# Shaping a minibinder against an archaeal SprT-like protein

A histidine marked this site on the target, an archaeal SprT-like domain-containing protein: the first residue of a His-Glu-X-X-His motif, the familiar signature of zinc metalloproteases. All structures here were computed, and each effect came from comparing predicted interfaces, with nothing measured.

Target sequence: MVILLKLLIKSVLNKGRKEWPTVSTRSGIEYFLSRLSCRYQIGPISVSIRSKIWIREWTNNPKAIACAWREDREMFAAFADSLVTPLHPKCLFLRSWKERNFLRAIIHEFVHLYLRTKHPHIVESHSPEFIAMELDLAREYGIFI

Starting 88-residue minibinder: MSEKAKEVKETIKKIKDEFLKLFSKKDATKEDANALKEKIKEAIKNLKEWLEKNPDSEDKELVEINIFFLEWLIMAIEEKFDGDFLFN

Predicted complex (target, then binder):
């Protein structure tokens, strides 16, 4: 049992390291989100890198540095230029807080688009369902155990 | 599994259960949120102190990842009860 648990923990950590792309540009983020979109069977997501000021005005949220929305059956995500960080290909536990927060931001916005597309009856933006899925994806991609 | 790893997993499980309960509770207050945040901050403090005393431990990576998880939970609590989300 202990040996199997140890192997499972290592497998999860290695999976996270192997599956996280080097995301340093809009194209890299689009690639990662396209893999999630394909896996969860929602349409393509258009990505932009914007200033914090633009995002905060767009969302009417004075603290926002990422957001997602739908418009005319298309899906969009925007990330602040100050948030965007090259994702290191090394193991997750060597990544900086900024890299981990950027990975969290990508997953967070994807979960919004997924739930709004597949479960529009869930009206609360950060519902218990949202939090559960966000945590599940974070664990799967090796952000935590 | 080491004794430290078992201790950390038990702490994380308890806090995660309290977190999910807080987020599911219709009548949760800011005082409920603050109480859980302080519990999480104390856990983070204890884990960071352990890391300073045990820099060569095989459990270092496990503890570091779980500190990140606990900091994530604090951010999520602040976002829910203060109404301003860092990731909108």
């Amino acid at each position: 049992m202990v040996i199997l648990l140890k192997l499972l923990i290592k497998s999860v950590l290695n999976k996270g390291r192997k599956e996280w792309p080097t995301v340093s540009t809009r194209s890299g983020i689009e690639y990662f989100l396209s893999r999630l979109s394909c896996r969860y069977q929602i349409g393509p997501i258009s990505v932009s890198i914007r200033s914090k000021i633009w995002i905060r005005e767009w969302t009417n949220n004075p603290k926002a540095i990422a957001c997602a929305w739908r418009e005319d059956r298309e899906m969009f995500a925007a990330f602040a230029d100050s948030l965007v960080t090259p994702l290191h290909p090394k193991c997750l536990f060597l990544r900086s807080w900024k890299e981990r927060n950027f990975l969290r931001a990508i997953i967070h916005e994807f979960v919004h688009l997924y739930l709004r597309t597949k479960h529009p009856h869930i009206v609360e933006s950060h519902s218990p369902e949202f939090i559960a899925m966000e945590l599940d994806l974070a664990r799967e991609y090796g952000i935590f155990i | 599994m080491s004794e430290k790893a078992k201790e950390v997993k038990e702490t994380i499980k308890k806090i995660k259960d309290e977190f999910l309960k807080l987020f599911s509770k219709k009548d949760a207050t800011k005082e409920d949120a603050n109480a859980l945040k302080e519990k999480i901050k104390e856990a983070i403090k204890n884990l960071k102190e352990w890391l300073e005393k045990n820099p060569d431990s095989e459990d270092k990576e496990l503890v570091e990842i779980n500190i990140f998880f606990l900091e994530w939970l604090i951010m999520a609590i602040e976002e829910k009860f203060d109404g301003d989300f860092l990731f909108n």

That histidine, target His108, met the binder's tail, a loop spanning residues 84 to 88. Binder helix 3 lay across a mixed surface of charged and hydrophobic side chains, while helix 1 touched target Ile131. Each step made two substitutions in the best binder so far, called the reference, so each outcome belonged to the pair.

## Helix 3 and the tail

Step 1, Trp72Lys + Leu86Glu, was predicted to be deleterious. In the reference, binder Trp72 rested against target Arg104, Glu134, Ala138 and Ile143, and binder Leu86 met target Ile65 through packing and a backbone hydrogen bond. The variant could not be placed reliably, but exchanging hydrophobic side chains for charged ones may have cost packing.

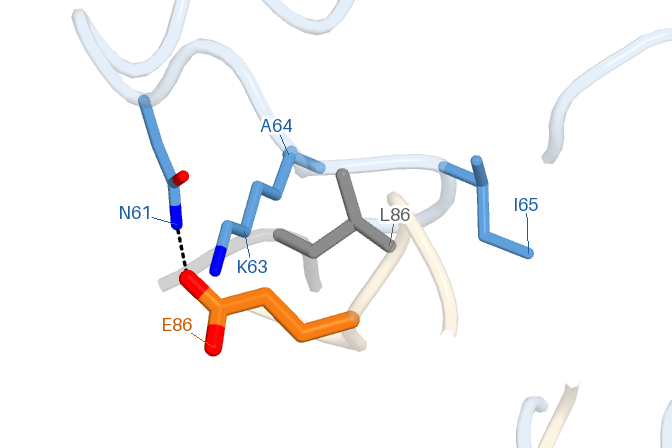
Leu86Glu is shown with the old side chain in gray, the new in orange, and target Asn61, Lys63, Ala64 and Ile65 in blue. In every panel, a dashed line is a polar contact in that particular model; the text counts only contacts that most of the models share.

In step 2, Glu64Leu + Phe87Ile was predicted to be deleterious. Binder Glu64 had only grazed target Phe93 and Arg100, whereas binder Phe87 nestled among target Ile65, Arg104, Ala105 and His108. No dependable pose emerged; a smaller, branched isoleucine may have filled the ring's space poorly.

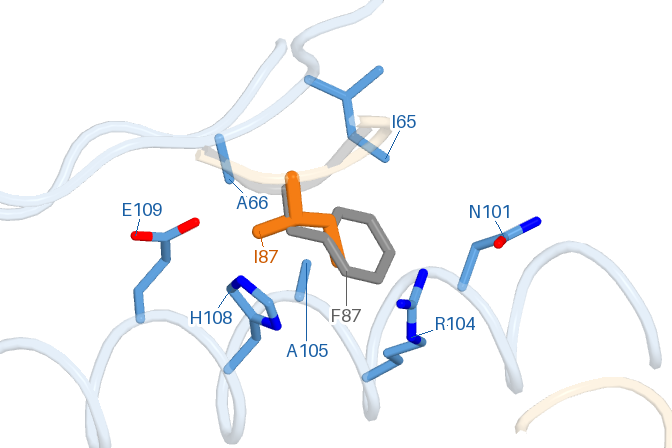
Phe87Ile is shown among target Ile65, Arg104, Ala105 and His108.

Phe68Asn + Trp72Phe, step 3, was predicted to be deleterious. Binder Phe68 had covered target Trp97, Arg100 and Ile143, one helical turn from position 72. Shrinking both side chains plausibly buried less surface, though the variant's placement was too uncertain to confirm this.

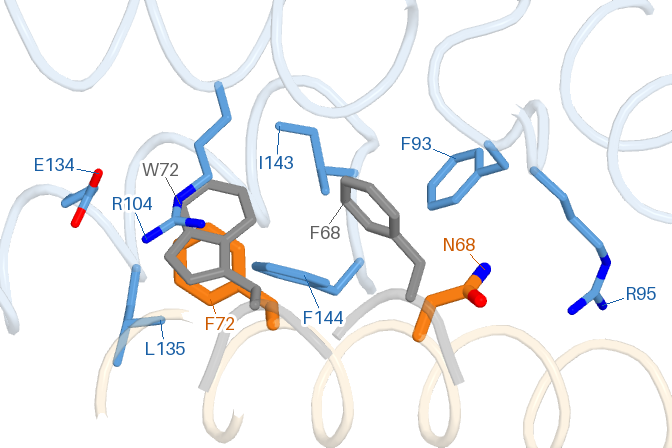
Trp72Phe and Phe68Asn appear with target Phe93, Arg104, Glu134 and Ile143.

Step 4 introduced Phe69Ile + Met75Arg and was predicted to be deleterious. Binder Phe69 had leaned on target Leu135 and Phe144, and binder Met75 on target Arg104. The new contacts were unresolved, leaving repulsion between arginines and loss of the ring as possible causes.

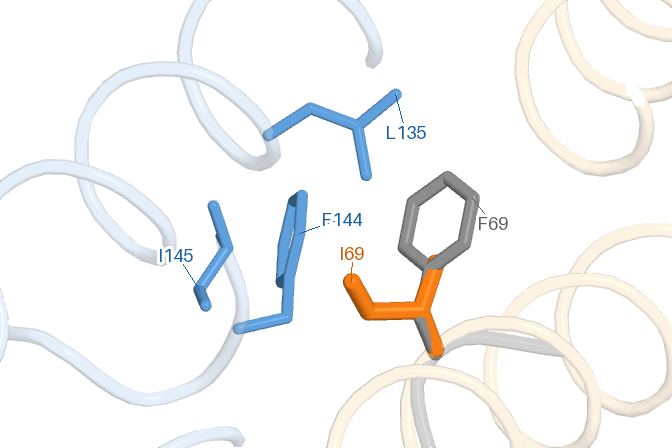
Phe69Ile, laid onto the earlier design's pose, appears beside target Leu135, Phe144 and Ile145.

For step 5, Phe69Gln + Phe87Leu, the predicted effect was deleterious, and the starting design remained the reference. The pair removed the rings facing target Phe144 and His108. Weaker packing at either place was conceivable, but there was no trustworthy pose to inspect.

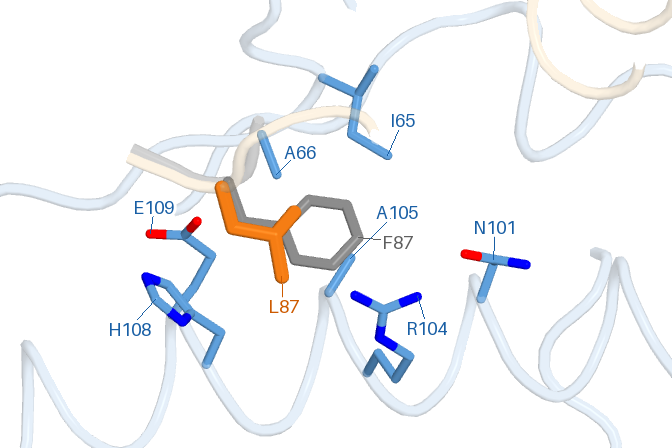
Phe87Leu is drawn with target Ile65, Arg104, Ala105 and His108.

Step 6, Ala76Lys + Phe85Tyr, was predicted to be beneficial and became the reference. In helix 3, Ala76 had scarcely reached target Arg104; the longer lysine formed a salt bridge with target Glu134 and a hydrogen bond to target His108. Binder Tyr85 kept its predecessor's backbone hydrogen bond to target Asn61 and packing against target His126, while binder Trp72 shifted from target Ile143 to Leu135. The new charge pairing seemed the likelier source of the gain, although it was never tested alone.

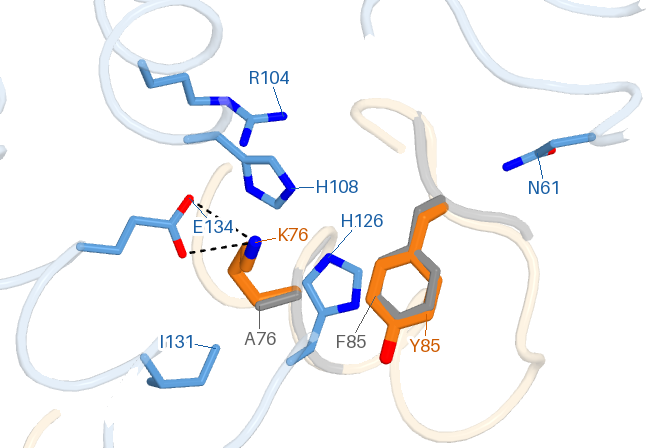
Phe85Tyr and Ala76Lys are shown with target Asn61, His108, His126 and Glu134.

Asn66Glu + Phe69Val, step 7, was predicted to be deleterious. Binder Asn66 had brushed target Ile145, and binder Phe69 had lain against target Phe144. The variant had no reliable pose. Valine may have been too short, or glutamate unwelcome near the end of the target chain.

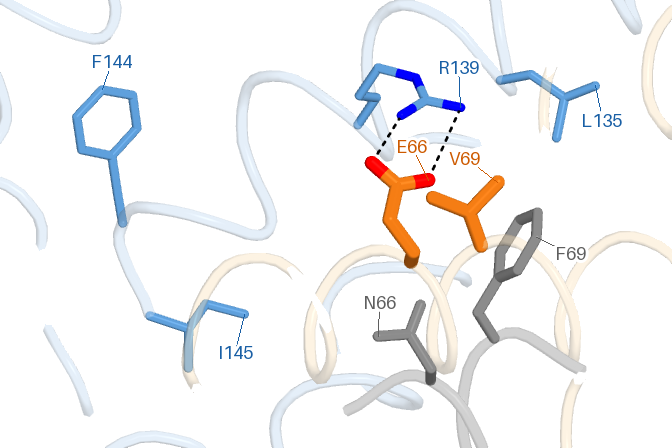
Phe69Val and Asn66Glu appear near target Leu135, Arg139, Phe144 and Ile145.

## The tail and the surface around target Asn61

In step 8, Glu58Ile + Asn88Arg was predicted to be strongly deleterious. Binder Glu58, in a loop, had no lasting contact with the target. Binder Asn88, however, fitted against target Thr59 and Cys67, hydrogen-bonded to target Asn61, and used its backbone to bond with target Ala66 and His112. A long, charged arginine probably suited this niche badly, though its position could not be established.

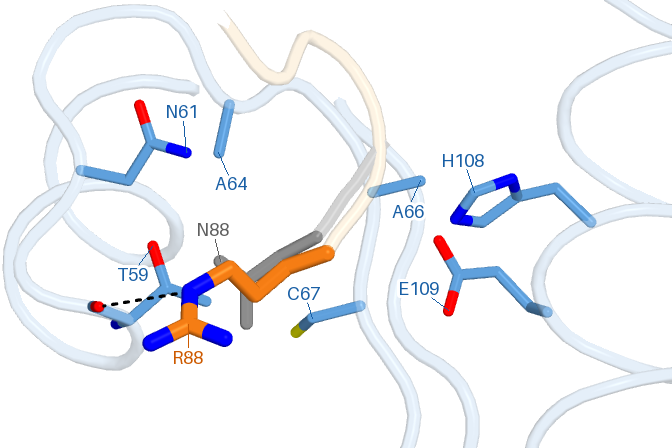
Asn88Arg is shown among target Thr59, Asn61, Ala66 and Cys67.

Step 9, Phe68Ala + Leu86Phe, was predicted to be deleterious. Binder Phe68 had by then spanned target Trp97, Arg100, Asn101, Arg104 and Ile143, whereas alanine met only target Phe144. Binder Phe86 preserved the packing and backbone bond with target Ile65, which pointed toward position 68 as the larger loss. Elsewhere, binder Lys76 lost its bond to target His108.

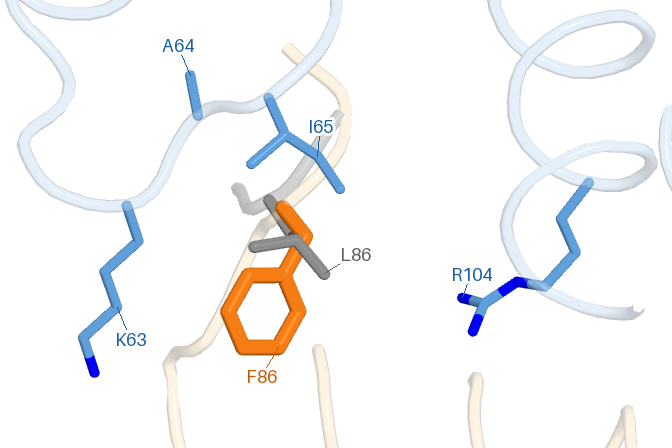
Leu86Phe is drawn beside target Lys63, Ala64, Ile65 and Arg104.

Glu58Pro + Tyr85Leu, step 10, was predicted to be deleterious. Binder position 58 still made no steady contact, and Leu85 retained the contacts with target Asn61 and His126. Binder Lys76 again lost its bond to target His108, but the contacts at the substituted positions did not explain the result.

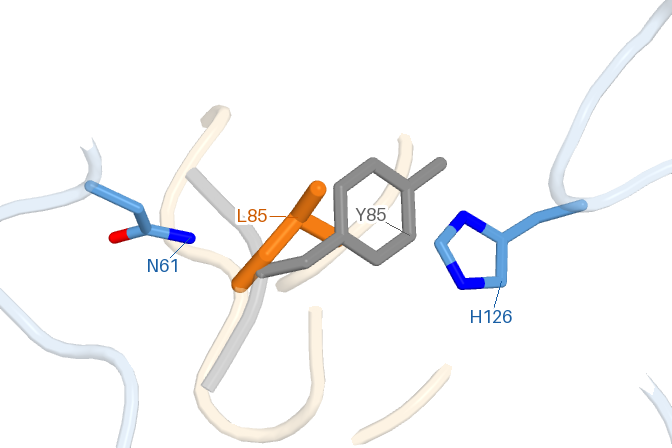
Tyr85Leu appears with target Asn61 and His126.

## Helices 1 and 3 around target Ile131 and Leu135

Step 11 introduced Phe23Trp + Ser24Lys, which was predicted to be beneficial and was carried forward. In helix 1, Trp23 kept the packing against target Ile131 and added a hydrogen bond to the backbone of target His126. Tryptophan has a ring NH that phenylalanine lacks, so it can suit a hydrophobic patch bordered by exposed backbone. Binder Lys24 just reached target Pro128, where serine had made no steady contact. A new salt bridge between binder Glu71 and target Arg100 may also have helped.

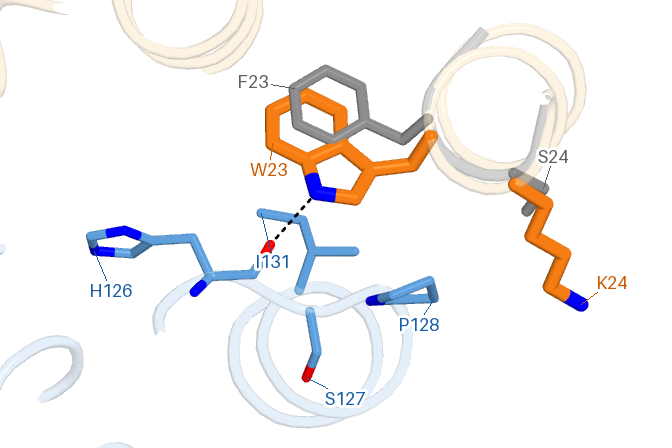
Phe23Trp and Ser24Lys are shown with target His126, Ser127, Pro128 and Ile131.

In step 12, Trp23Phe + Trp72Phe was predicted to be deleterious. Reverting binder position 23 removed the hydrogen bond to target His126, consistent with that bond being useful. Binder Phe72 still met target Arg104, Glu134 and Leu135 and added Ala138, but other helix 3 residues lost touch with target Ile143, so either substitution could have contributed.

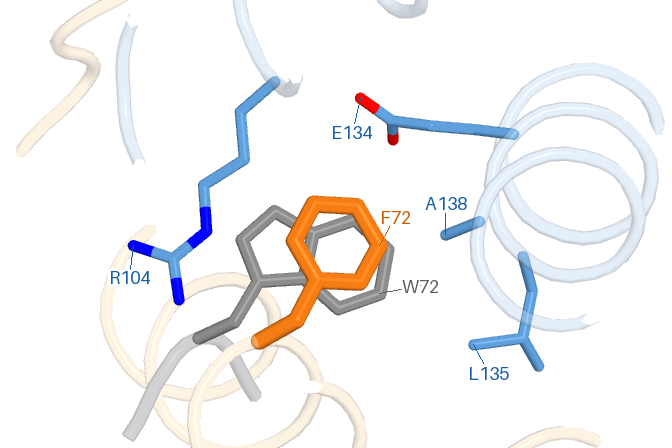
Trp72Phe is drawn against target Arg104, Glu134, Leu135 and Ala138.

Phe69Met + Asp84Pro, step 13, was predicted to be neutral and was not kept. In the tail, proline lay against target Lys63 as aspartate had. Binder Met69 gave up the ring's contacts with target Leu135 and Phe144 at no evident net cost. Unless proline compensated, that ring was not essential, a reason for caution in blaming position 69 for earlier losses.

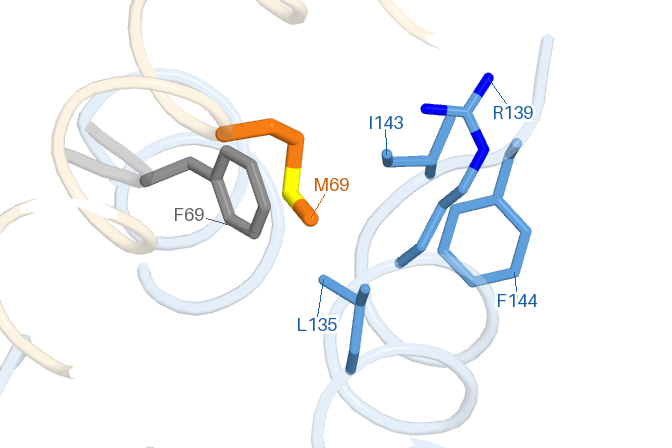
Phe69Met appears near target Leu135, Arg139, Ile143 and Phe144.

## Helix 3 between target Arg100 and the target's C-terminus

Step 14, Glu61Asp + Phe68Asp, was predicted to be strongly beneficial and gave the next reference. Binder Asp61 settled against target Phe93, whereas glutamate had found no steady partner. Binder Phe68 had been lying on target Arg100, Arg104 and Ile143; Asp68 instead touched target Trp97 and formed a salt bridge with target Arg100, which released binder Glu71. An arginine offers both a hydrocarbon stem and a charged tip, and pairing with the tip from this position may have been worth more than the ring's packing. Helix 1 also gained contacts with target Pro128, Ile131 and Ala132.

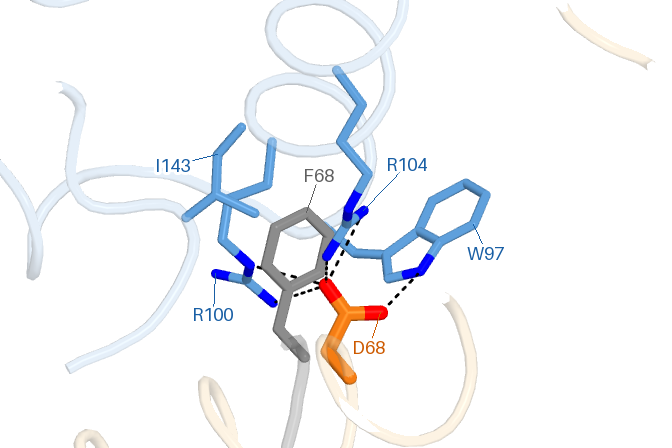
Phe68Asp is shown with target Trp97, Arg100, Arg104 and Ile143.

For step 15, Trp23Val + Asp61Phe, the predicted effect was strongly deleterious. Binder Val23 still touched target Pro128 and Ile131, but its side chain could not hydrogen-bond to target His126. Binder Phe61 met target Arg95 instead of Phe93, and binder Asn66 lost a bond to the backbone of target Ile145. Packing alone apparently did not replace these polar links.

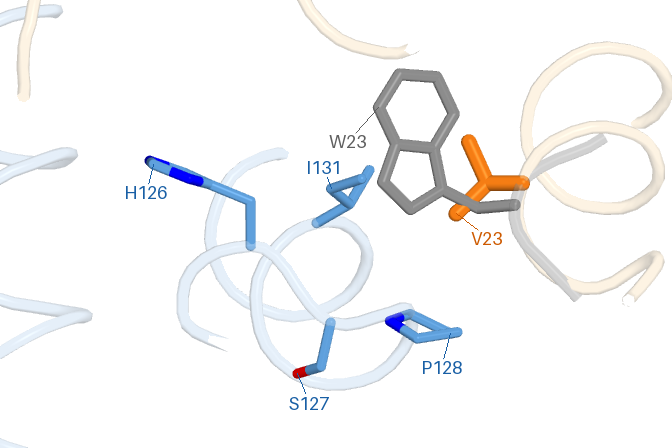
Trp23Val is drawn beside target His126, Ser127, Pro128 and Ile131.

Asp68Ile + Leu86Glu, step 16, was predicted to be strongly deleterious. Binder Ile68 only grazed target Arg100, and the salt bridge was gone. Binder Glu86 kept its contacts with target Ile65 and added a backbone bond to target Ala66, while helix 1 lost contacts with target Phe144 and Ile131. The missing charge pair was a plausible cause, but the glutamate could not be excluded.

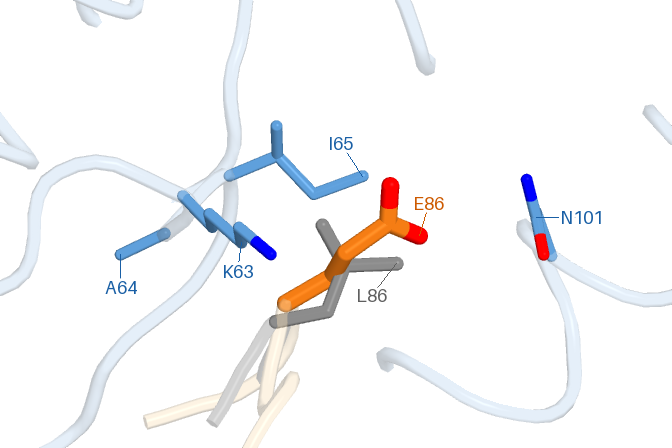
Leu86Glu appears with target Lys63, Ala64, Ile65 and Asn101.

In step 17, Leu62Glu + Leu86Glu was predicted to be strongly deleterious. Binder Leu62 had rested on target Ile145, which glutamate hardly reached. Binder Glu86 again added its backbone bond, and the same helix 1 contacts disappeared. Both substitutions put a charge beside a target isoleucine, where the cost of shedding water probably outweighed the added bond.

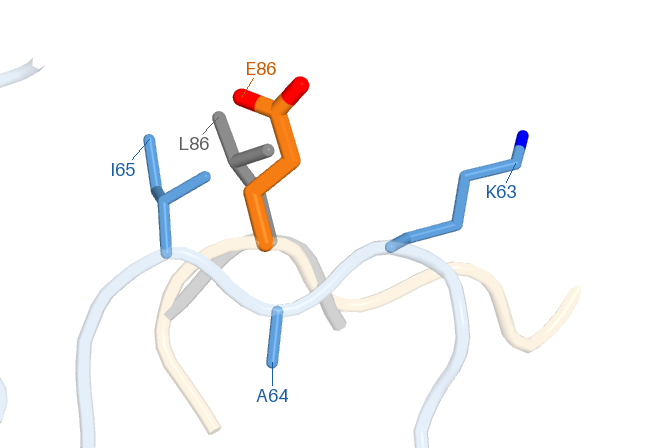
Leu86Glu is shown next to target Lys63, Ala64 and Ile65.

Step 18, Phe69Leu + Leu73Ser, was predicted to be strongly deleterious. Binder Leu69 held on to target Phe144 but not Leu135, and serine lost the faint contact of binder Leu73 with that same leucine. Helix 1 again shed contacts. Since methionine had been tolerated at position 69, a small polar residue at 73 may have unsettled the binder's own helix packing.

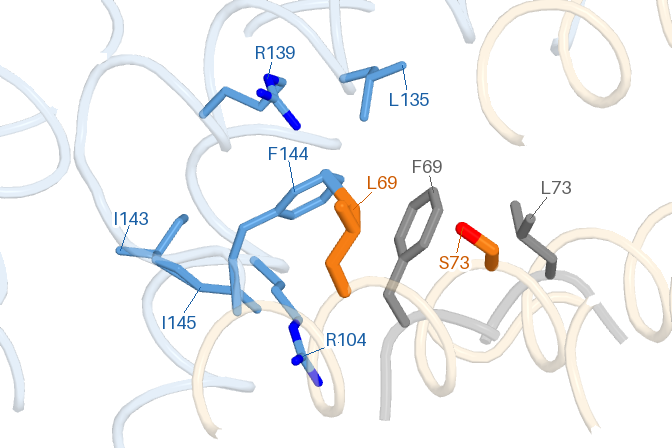
Phe69Leu and Leu73Ser are drawn with target Arg104, Leu135, Ile143 and Phe144.

## The interface as a whole

The best design was the reference from step 14, carrying Phe23Trp + Ser24Lys + Glu61Asp + Phe68Asp + Ala76Lys + Phe85Tyr. Together these were predicted to be strongly beneficial relative to the start, and the interface was modelled with confidence.

Final sequence: MSEKAKEVKETIKKIKDEFLKLWKKKDATKEDANALKEKIKEAIKNLKEWLEKNPDSEDKDLVEINIDFLEWLIMKIEEKFDGDYLFN

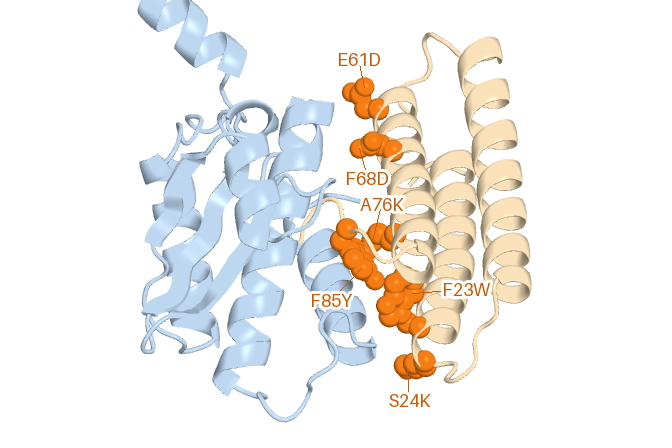
The whole final complex is shown with the target in pale blue, the binder in pale orange, and side chains that differ from the start as orange spheres.

On binder helix 3, the predictions favored charges with matching partners: aspartate at 68 for target Arg100 and lysine at 76 for target Glu134. Around them they favored a short aspartate at 61 and hydrophobic residues at 62, 69, 72 and 73, with tryptophan at 72. On helix 1, they favored tryptophan at 23, which combined packing with a hydrogen bond to the target backbone. In the tail, they favored aromatic rings at 85 and 87, leucine at 86 and a compact, polar asparagine at 88.

Because substitutions came in pairs, each preference remained an inference. The changes to avoid, by these predictions, were acids at binder positions 62 and 86, smaller side chains at 23, 72, 73 and 87, arginine at 88, and removal of the negative charge facing target Arg100.